Designing an antibody Fv against ribosomal protein bL21

A surface built largely of β-strands poses an awkward chemical problem when it mixes small aliphatic side chains with charged and polar ones. A binder has to cover the greasy groups while compensating every polar group from which it strips water. The site here was such a surface, on the bacterial large ribosomal subunit protein bL21.

Target sequence: MAKNISTMPQFDHYAIFKTGGKQYQALEGKTIAIEKLNAQQGEIVTFDTVLLRKVDNKVEIGQPYLQSTIKAIVVKHDKGPKIVVFKFKRRKKYRKKTGHRQLMTIIRVQSI

Starting Fv: VH: EVQLVQSGPELKKPGASVKVSCKASGYTFTNYFLNWVRQAPGQGLEWMGWINTDTGRPTYADDFKGRFVFSLDTSVSTAYLQISSLKAEDTAVYYCERWPYLSNWGQGTLVTVSS VL: DIQVTQSPSSLSASVGDRVTITCITSTDAGGLLNWYQQKPGKVPKLLISGASKLQPGVPSRFSGSGSGTDFTLTISSLQPEDVATYYCLQLDNALDTFGQGTKVEIK

The predicted pose of the binder on its target:
């Protein structure tokens, strides 16, 4: 088990939400990496595109979205893995390598 | 200005109960979990768990399941730590802490348990 | 089970010495590791967040580095006011975990 708690809350209380064209699972107190947001570290962000919510063994499914929102705190901004792109011309020439990294925001889920 | 103000020191006998308060001001109380941290005399910091201030749901570290209860009164932006059936080994300073990246700590509450 | 192991448990050094404290986590911390200072009789104070971000008002002789499971706090030139116990904290997956602490003293 990855935590010191004998009962893990990730399947008792969670939500599924959509942001930046992708779906994410939100569990209270857990961090997730999402598409970069324009927000500062420590800022509260909310998501209202909630597709599904499970709390206290009750499951709500959006049609398409629930009225609930998810609150999270911005932990940090980060770059994803570096992708190296090589461009070669004639065998007597070099070109510099160019790196590309997808921008991400790490958030910690506060409430679902 | 963010402040976390804790209740004063407590002297208790084994078997009694104690309730430590932590009153928050200067921010929206329900936006951040509140951590409880214990420090026994001469010892390191121990994370006890947190309470979700929006839902009231507590999460406890394994060593603190049982006699330790976190609760809230959101109408006065206050969190509580209750310890029942006090033992001498519960003698410690108890801190409340807002979200650790923002580093707001209460001043600590010394609980002393002795016969 | 997340475990955070700090070393050394204590050290004694002279003013001006370089001091290094390490923190090893049992799981990849993803750069979500903080360093705290607790001076005698005081509440803990955040020095470094996110492995390497120095907090406002913290002297530049403090620095943090590391990624994955291995993290380091460095004091480049130890000063008398740096006598304290230093703790790392891993934030992860609904739970937070302190290292056991490193007590720093002056010889």
């Amino acid at each position: 088990m990855a935590k010191n708690i004998s009962t893990m809350p990730q399947f008792d209380h969670y939500a599924i939400f959509k942001t930046g064209g992708k779906q994410y699972q939100a569990l209270e107190g857990k961090t997730i990496a999402i598409e970069k947001l324009n927000a500062q570290q420590g800022e509260i962000v909310t998501f209202d595109t909630v597709l599904l919510r499970k709390v206290d063994n009750k499951v709500e499914i959006g049609q398409p979205y629930l009225q609930s929102t998810i609150k999270a705190i911005v932990v940090k901004h980060d770059k994803g893995p570096k992708i190296v792109v090589f461009k070669f011309k004639r065998r007597k020439k070099y070109r510099k390598k160019t790196g590309h990294r997808q921008l991400m925001t790490i958030i910690r889920v506060q409430s679902i | 200005e963010v402040q976390l103000v804790q209740s004063g020191p407590e002297l208790k006998k084994p078997g009694a109960s104690v309730k430590v308060s932590c009153k928050a001001s200067g921010y929206t109380f329900t936006n951040y979990f509140l951590n409880w941290v214990r420090q026994a005399p001469g010892q390191g910091l121990e994370w006890m768990g947190w309470i979700n201030t929006d839902t009231g749901r507590p999460t406890y570290a394994d060593d603190f399941k049982g006699r330790f209860v976190f609760s809230l009164d959101t109408s006065v932006s206050t969190a509580y730590l209750q310890i029942s059936s006090l033992k001498a080994e519960d003698t410690a300073v108890y801190y409340c802490e807002r979200w650790p990246y923002l580093s707001n700590w209460g001043q600590g509450t010394l609980v002393t348990v002795s016969s | 089970d997340i475990q955070v192991t700090q070393s050394p448990s204590s050290l004694s050094a002279s003013v001006g010495d370089r001091v290094t404290i390490t923190c090893i986590t049992s799981t990849d911390a993803g750069g979500l590791l903080n360093w705290y200072q607790q001076k005698p009789g005081k509440v803990p104070k955040l020095l470094i967040s996110g492995a390497s971000k120095l907090q406002p008002g913290v002297p530049s002789r403090f620095s943090g580095s590391g990624s994955g499971t291995d993290f380091t706090l460095t004091i480049s030139s130890l000063q008398p006011e740096d006598v304290a116990t230093y703790y790392c904290l891993q934030l992860d997956n609904a739970l937070d975990t302190f290292g056991q602490g490193t007590k720093v003293e002056i010889k």

All structures and binding outcomes were computed predictions, not experimental measurements. Numbering is sequential along each chain rather than by an antibody scheme. Binder residues carry VH or VL, and unprefixed residues belong to the target. Each mutant was made from the best design so far, called the parent.

1. VH F33Y gave a large loss in predicted affinity. The CDR-H1 phenylalanine had rested against target G29 and Q110, whereas the mutant could not be placed reliably on the target. The added hydroxyl may have been hard to accommodate so near the target backbone, but without a trustworthy complex that remained a guess.

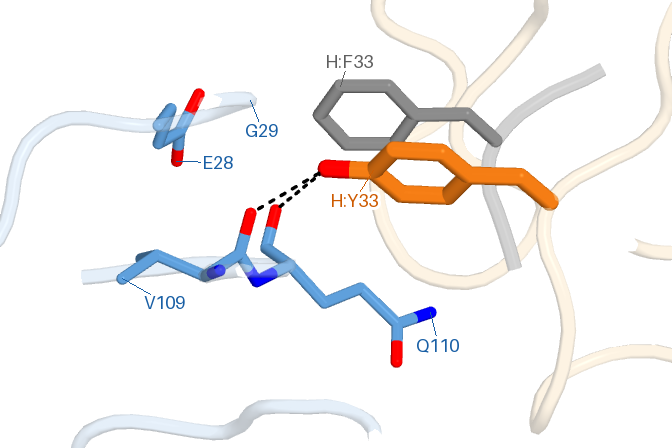
VH F33Y near target E28, G29, V109 and Q110, with the old side chain in gray, the new one in orange and target residues in blue. Only one of the repeated predictions is pictured each time, with dashes for its possible hydrogen bonds; the discussion ignores those that don't recur across predictions.

2. With VL L32Q, the Fv was predicted to bind far less readily. This CDR-L1 leucine had lain against target T31 and K76, and no convincing binding mode emerged with glutamine. Threonine and lysine both offer hydrocarbon surface, which an amide presumably covered poorly. The leucine stayed.

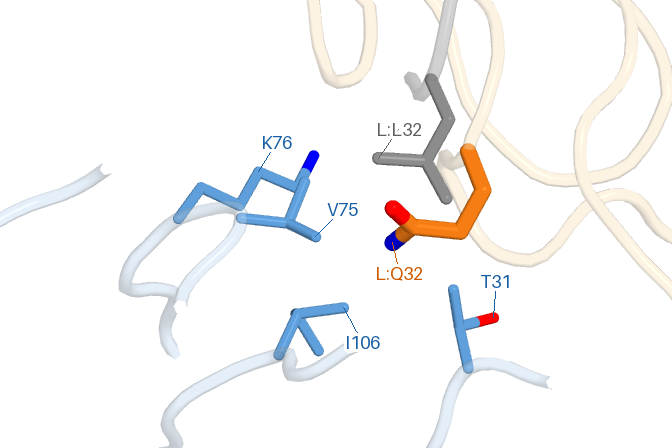
VL L32Q with target T31, V75, K76 and I106.

3. VL L95I left the modelled binder sticking about as tightly as before. Neither isomer made a persistent target contact from this CDR-L3 position, so moving the branch point probably changed little at the interface. The parent was retained.

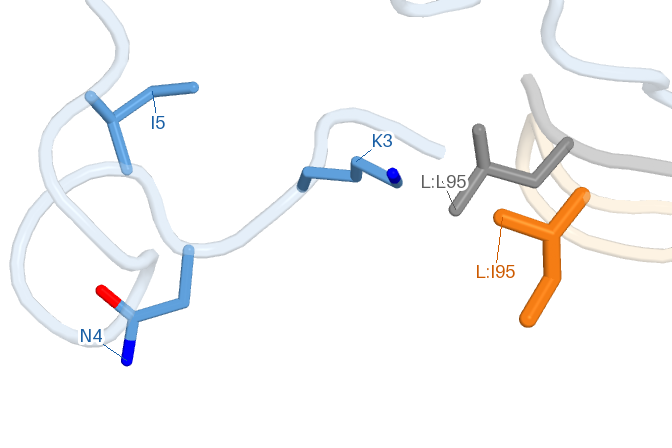
VL L95I with target K3, N4 and I5.

4. Relative to the parent, VH W99E was predicted to bind better. The CDR-H3 tryptophan had covered target I73 and V75. Glutamate gave up V75 but still touched I73 and formed a salt bridge with R108, against which VH Y101 now also settled. Pairing the arginine's charge apparently outweighed the lost aromatic surface. This mutant became the parent.

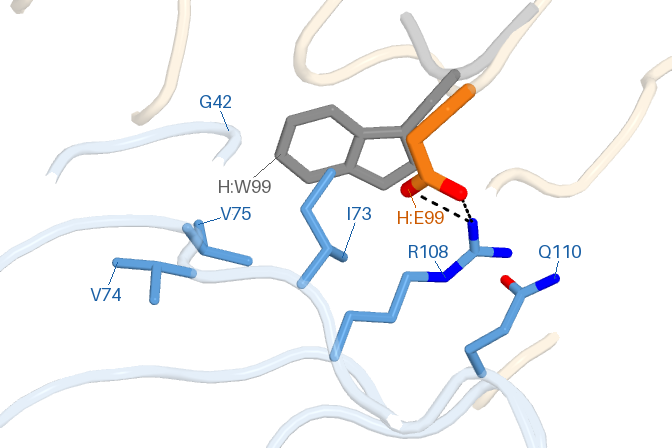
VH W99E with target G42, I73, V74, V75, R108 and Q110.

5. Once VL N93D was made, the computed interaction was essentially preserved. The CDR-L3 asparagine had only grazed target K30, while aspartate leaned on it and hydrogen-bonded to the backbone and side chain of T31. Those bonds may only have repaid the cost of desolvating a carboxylate. The mutation was not kept.

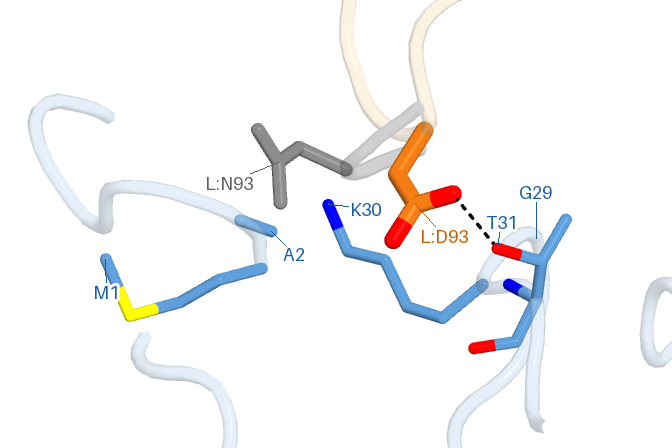
VL N93D with target M1, A2, G29, K30 and T31.

6. By the model's reckoning, VH F33Y on the VH E99 background was a weaker binder than the parent. Phenylalanine had contacted target G29, R108 and Q110. Tyrosine hydrogen-bonded to the backbone of G29, V109 and Q110, but neither it nor VH Y101 lay against R108 any longer. Satisfying the hydroxyl seemed to come at the expense of neighbouring packing, and the parent stood.

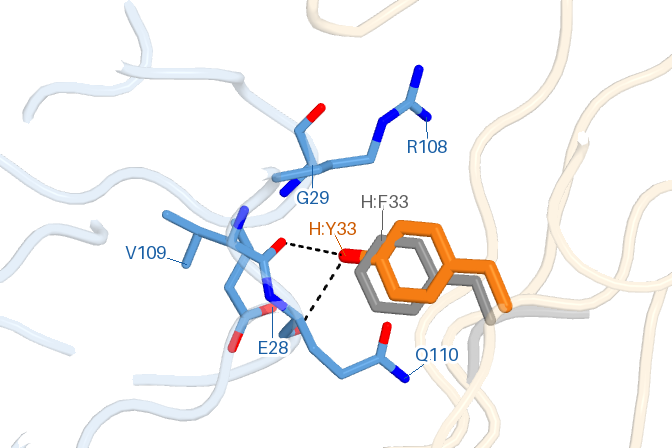
VH F33Y with target E28, G29, R108, V109 and Q110.

7. VL Q55A came out level with the parent in predicted affinity. Neither residue engaged the target consistently from this CDR-L2 position. Elsewhere, target Q110 exchanged a hydrogen bond with the VH T30 backbone for bonds with the VH N31 backbone and VH E99, to no evident advantage. The glutamine was retained.

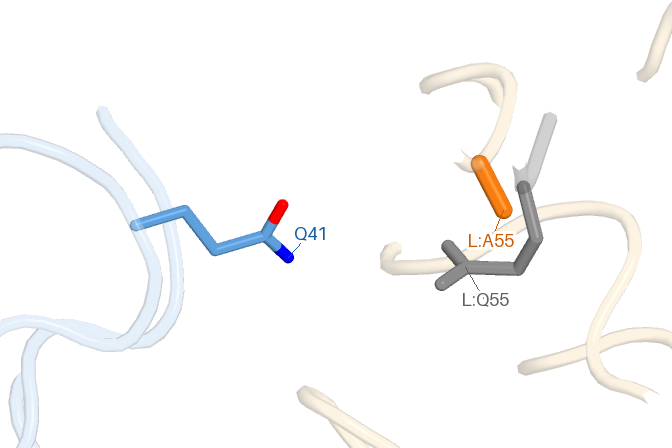
VL Q55A with target Q41.

8. Carrying VH R57Q, the Fv was expected to bind much less readily. The CDR-H2 arginine had formed a salt bridge with E28 in a target loop, and the mutant yielded no dependable complex. Glutamine, shorter and neutral, probably supplied neither the ion pair nor enough contact surface to replace it. The mutation was discarded.

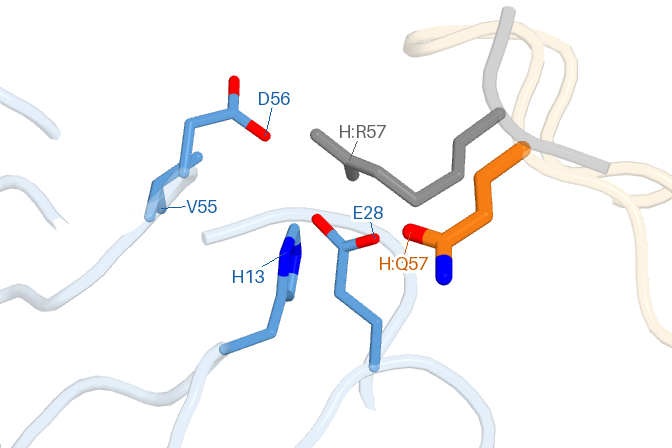
VH R57Q with target H13, E28, V55 and D56.

9. Put simply, VH L102K was predicted to hold the target about as before. Leucine and lysine both rested on target G42 from CDR-H3, suggesting that the lysine's methylenes could stand in for leucine. The hydrogen bond to target Q110 again moved from the backbone of VH T30 to that of VH N31. The parent was unchanged.

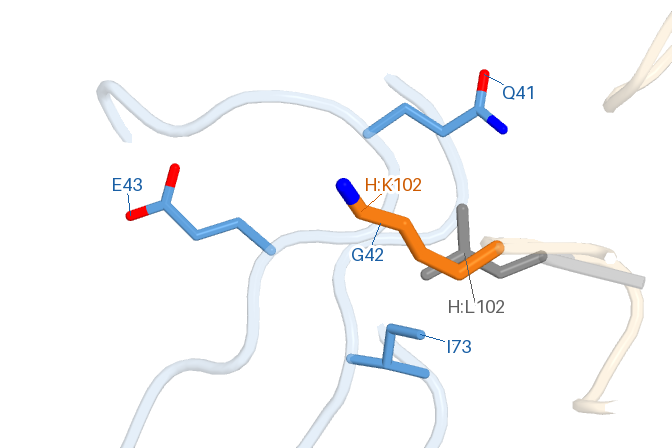
VH L102K with target Q41, G42, E43 and I73.

10. Compared with the parent, VL L32F bound better in the prediction. Leucine had touched target T31 and K76, whereas phenylalanine spread across V75, K76 and I106. The larger ring plausibly suited this hydrophobic patch, consistent with the poor showing of glutamine.

The surroundings shifted too. VH W50 met target E28, and VH E99 gained packing and a hydrogen bond with Q110. Hydrogen bonds from VH T30 and VH N52 to Q110, and from VL G31 to K76, disappeared. VL L32F joined VH W99E in the parent.

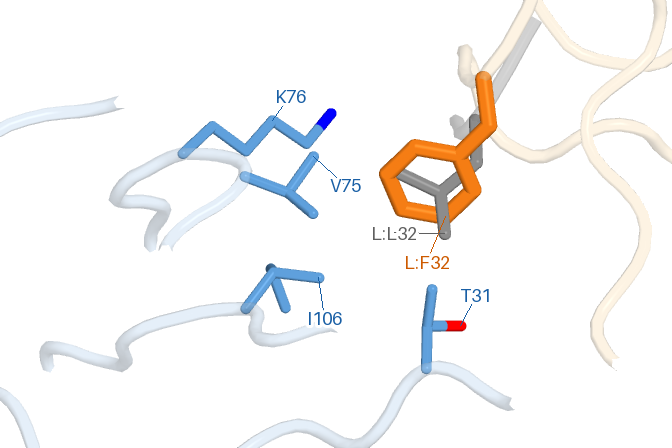
VL L32F with target T31, V75, K76 and I106.

11. When VL N93D was made in this parent, the modelled interaction was undermined. Asparagine had brushed target G29 and K30, and aspartate merely brushed T31 as well. VH N52 regained its bond to the Q110 backbone, and VH T55 and VH R57 engaged E28 as VH W50 left it. Meanwhile, Q110 lost its bond to the VH F33 backbone and its packing with VH E99. These scattered exchanges offered no clear cause, and the asparagine stayed.

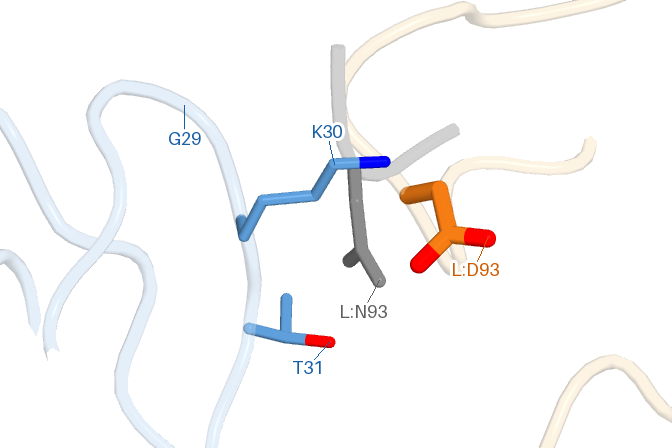
VL N93D with target G29, K30 and T31.

12. The model made VH F33G a far weaker binder than the parent. The backbone hydrogen bond to target Q110 survived, but the ring's contacts with E28, G29 and Q110 vanished. VH E99 also stopped packing against Q110, although VH N52 gained a bond to that residue's backbone. Glycine probably left a cavity and may have loosened CDR-H1. It was not adopted.

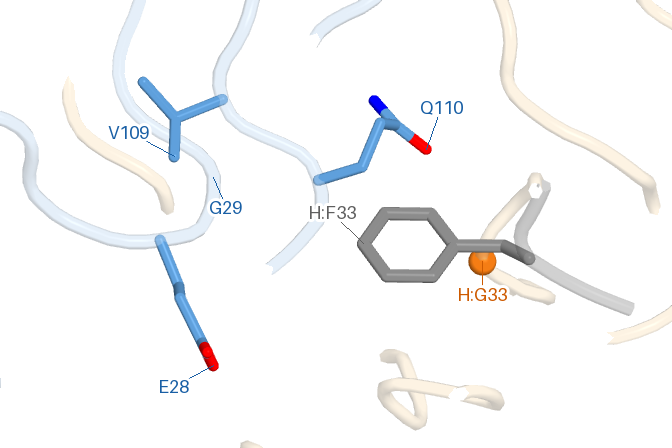
VH F33G with target E28, G29, V109 and Q110.

13. VH F33Y, now alongside VH E99 and VL F32, brought a loss in predicted affinity. Tyrosine still lay against target G29 and Q110 and hydrogen-bonded to their backbones. However, it lost the E28 contact and the bond from its own backbone to Q110, and VH E99 no longer packed against Q110. Again the hydroxyl appeared to disturb a close fit, and phenylalanine remained.

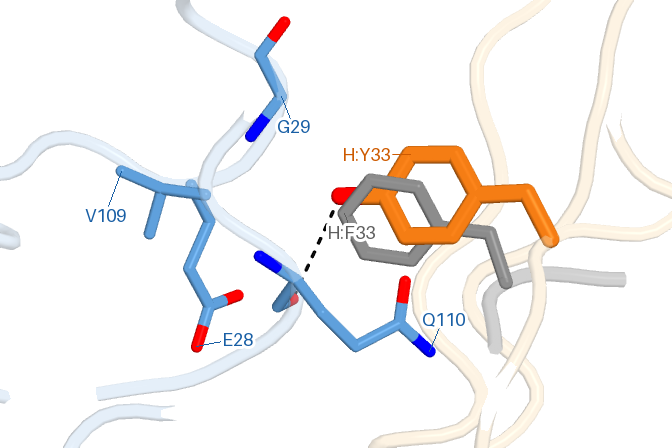
VH F33Y with target E28, G29, V109 and Q110.

14. With the reversion VH E99W, the Fv was computed to bind far less readily. Glutamate had touched target I73 and Q110, paired with R108 and hydrogen-bonded to Q110. With tryptophan, no credible placement was found. The indole had been accommodated in the starting design, so the interface may since have come to depend more on the glutamate's polar network. The glutamate stayed.

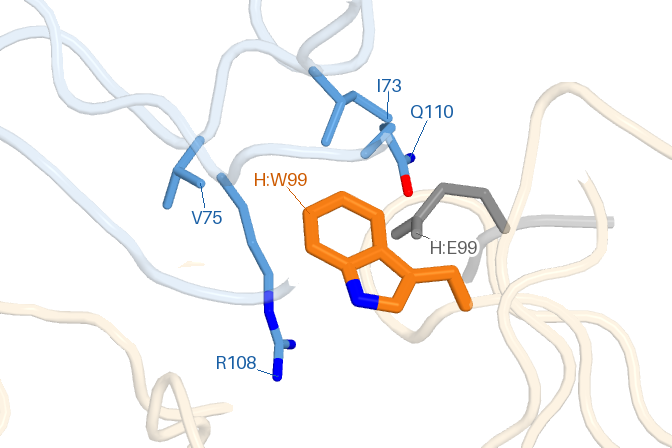
VH E99W with target I73, V75, R108 and Q110.

15. VH R57Y made the modelled binder stick more tightly. In this parent the arginine had rested on target H13 and paired with D56 rather than E28. Tyrosine kept H13, added packing against V55 and D56, and hydrogen-bonded to D56, while VH N52 closed on E28. A positive charge was thus dispensable, probably because the phenol combined a polar tip with a broad face that glutamine lacked. The mutation was carried forward.

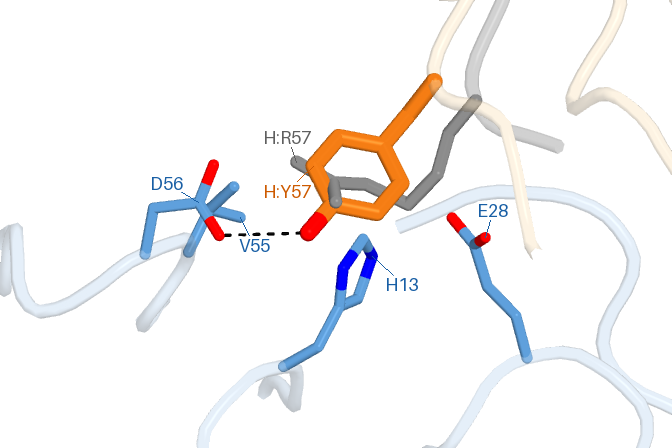
VH R57Y with target H13, E28, V55 and D56.

16. Against the parent bearing VH Y57, VL N93D was predicted to bind far worse. Both residues only skimmed target K30, but neighbouring VL D92 lost its hydrogen bonds and packing with T31, and VH D54 lost its packing with K71. Repulsion between adjacent carboxylates might have unsettled CDR-L3, though any such effect depended on the background, since this mutation had once been neutral. It was rejected.

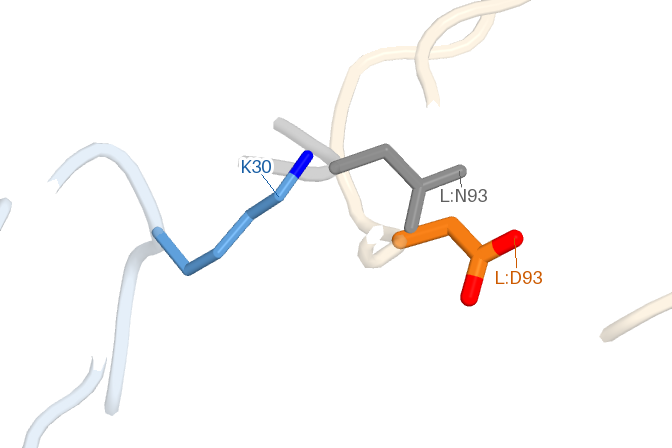
VL N93D with target K30.

The best design overall combined VH W99E/R57Y with VL L32F. It was predicted to bind far better than the starting Fv, and its interface was modelled with confidence.

Final Fv: VH: EVQLVQSGPELKKPGASVKVSCKASGYTFTNYFLNWVRQAPGQGLEWMGWINTDTGYPTYADDFKGRFVFSLDTSVSTAYLQISSLKAEDTAVYYCEREPYLSNWGQGTLVTVSS VL: DIQVTQSPSSLSASVGDRVTITCITSTDAGGFLNWYQQKPGKVPKLLISGASKLQPGVPSRFSGSGSGTDFTLTISSLQPEDVATYYCLQLDNALDTFGQGTKVEIK

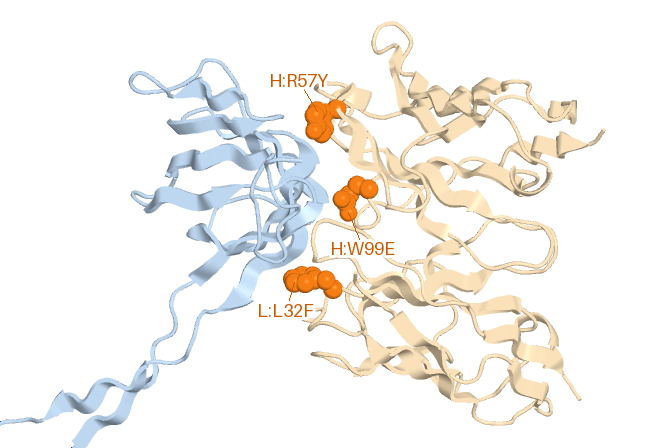
The whole final complex, with the target in pale blue, the binder in pale orange and the side chains that differ from the start as orange spheres.

The predictions favored a binder that met target R108 with acidic side chains and covered the nearby surface with aromatic rings. Glutamate at VH 99 paired with R108 and bonded to Q110, while phenylalanine at VH 33 lay against both. Phenylalanine at VL 32 covered V75, K76 and I106, and tyrosine at VH 57 reached H13, V55 and D56. Supporting contacts, never tested by mutation, included the salt bridges of VL D96 with R108 and VH D54 with K71, the packing of VH Y101 over I73, V75 and R108, and the bonds from VL D92 to T31.

The substitutions tried at VL 55, VL 95 and VH 102 made little difference. The predictions argued against tyrosine or glycine at VH 33, glutamine at VL 32 or VH 57, tryptophan at VH 99 and, in the later backgrounds, aspartate at VL 93. They favored close-fitting rings and well-paired charges over extra hydrogen bonds gained at the cost of packing.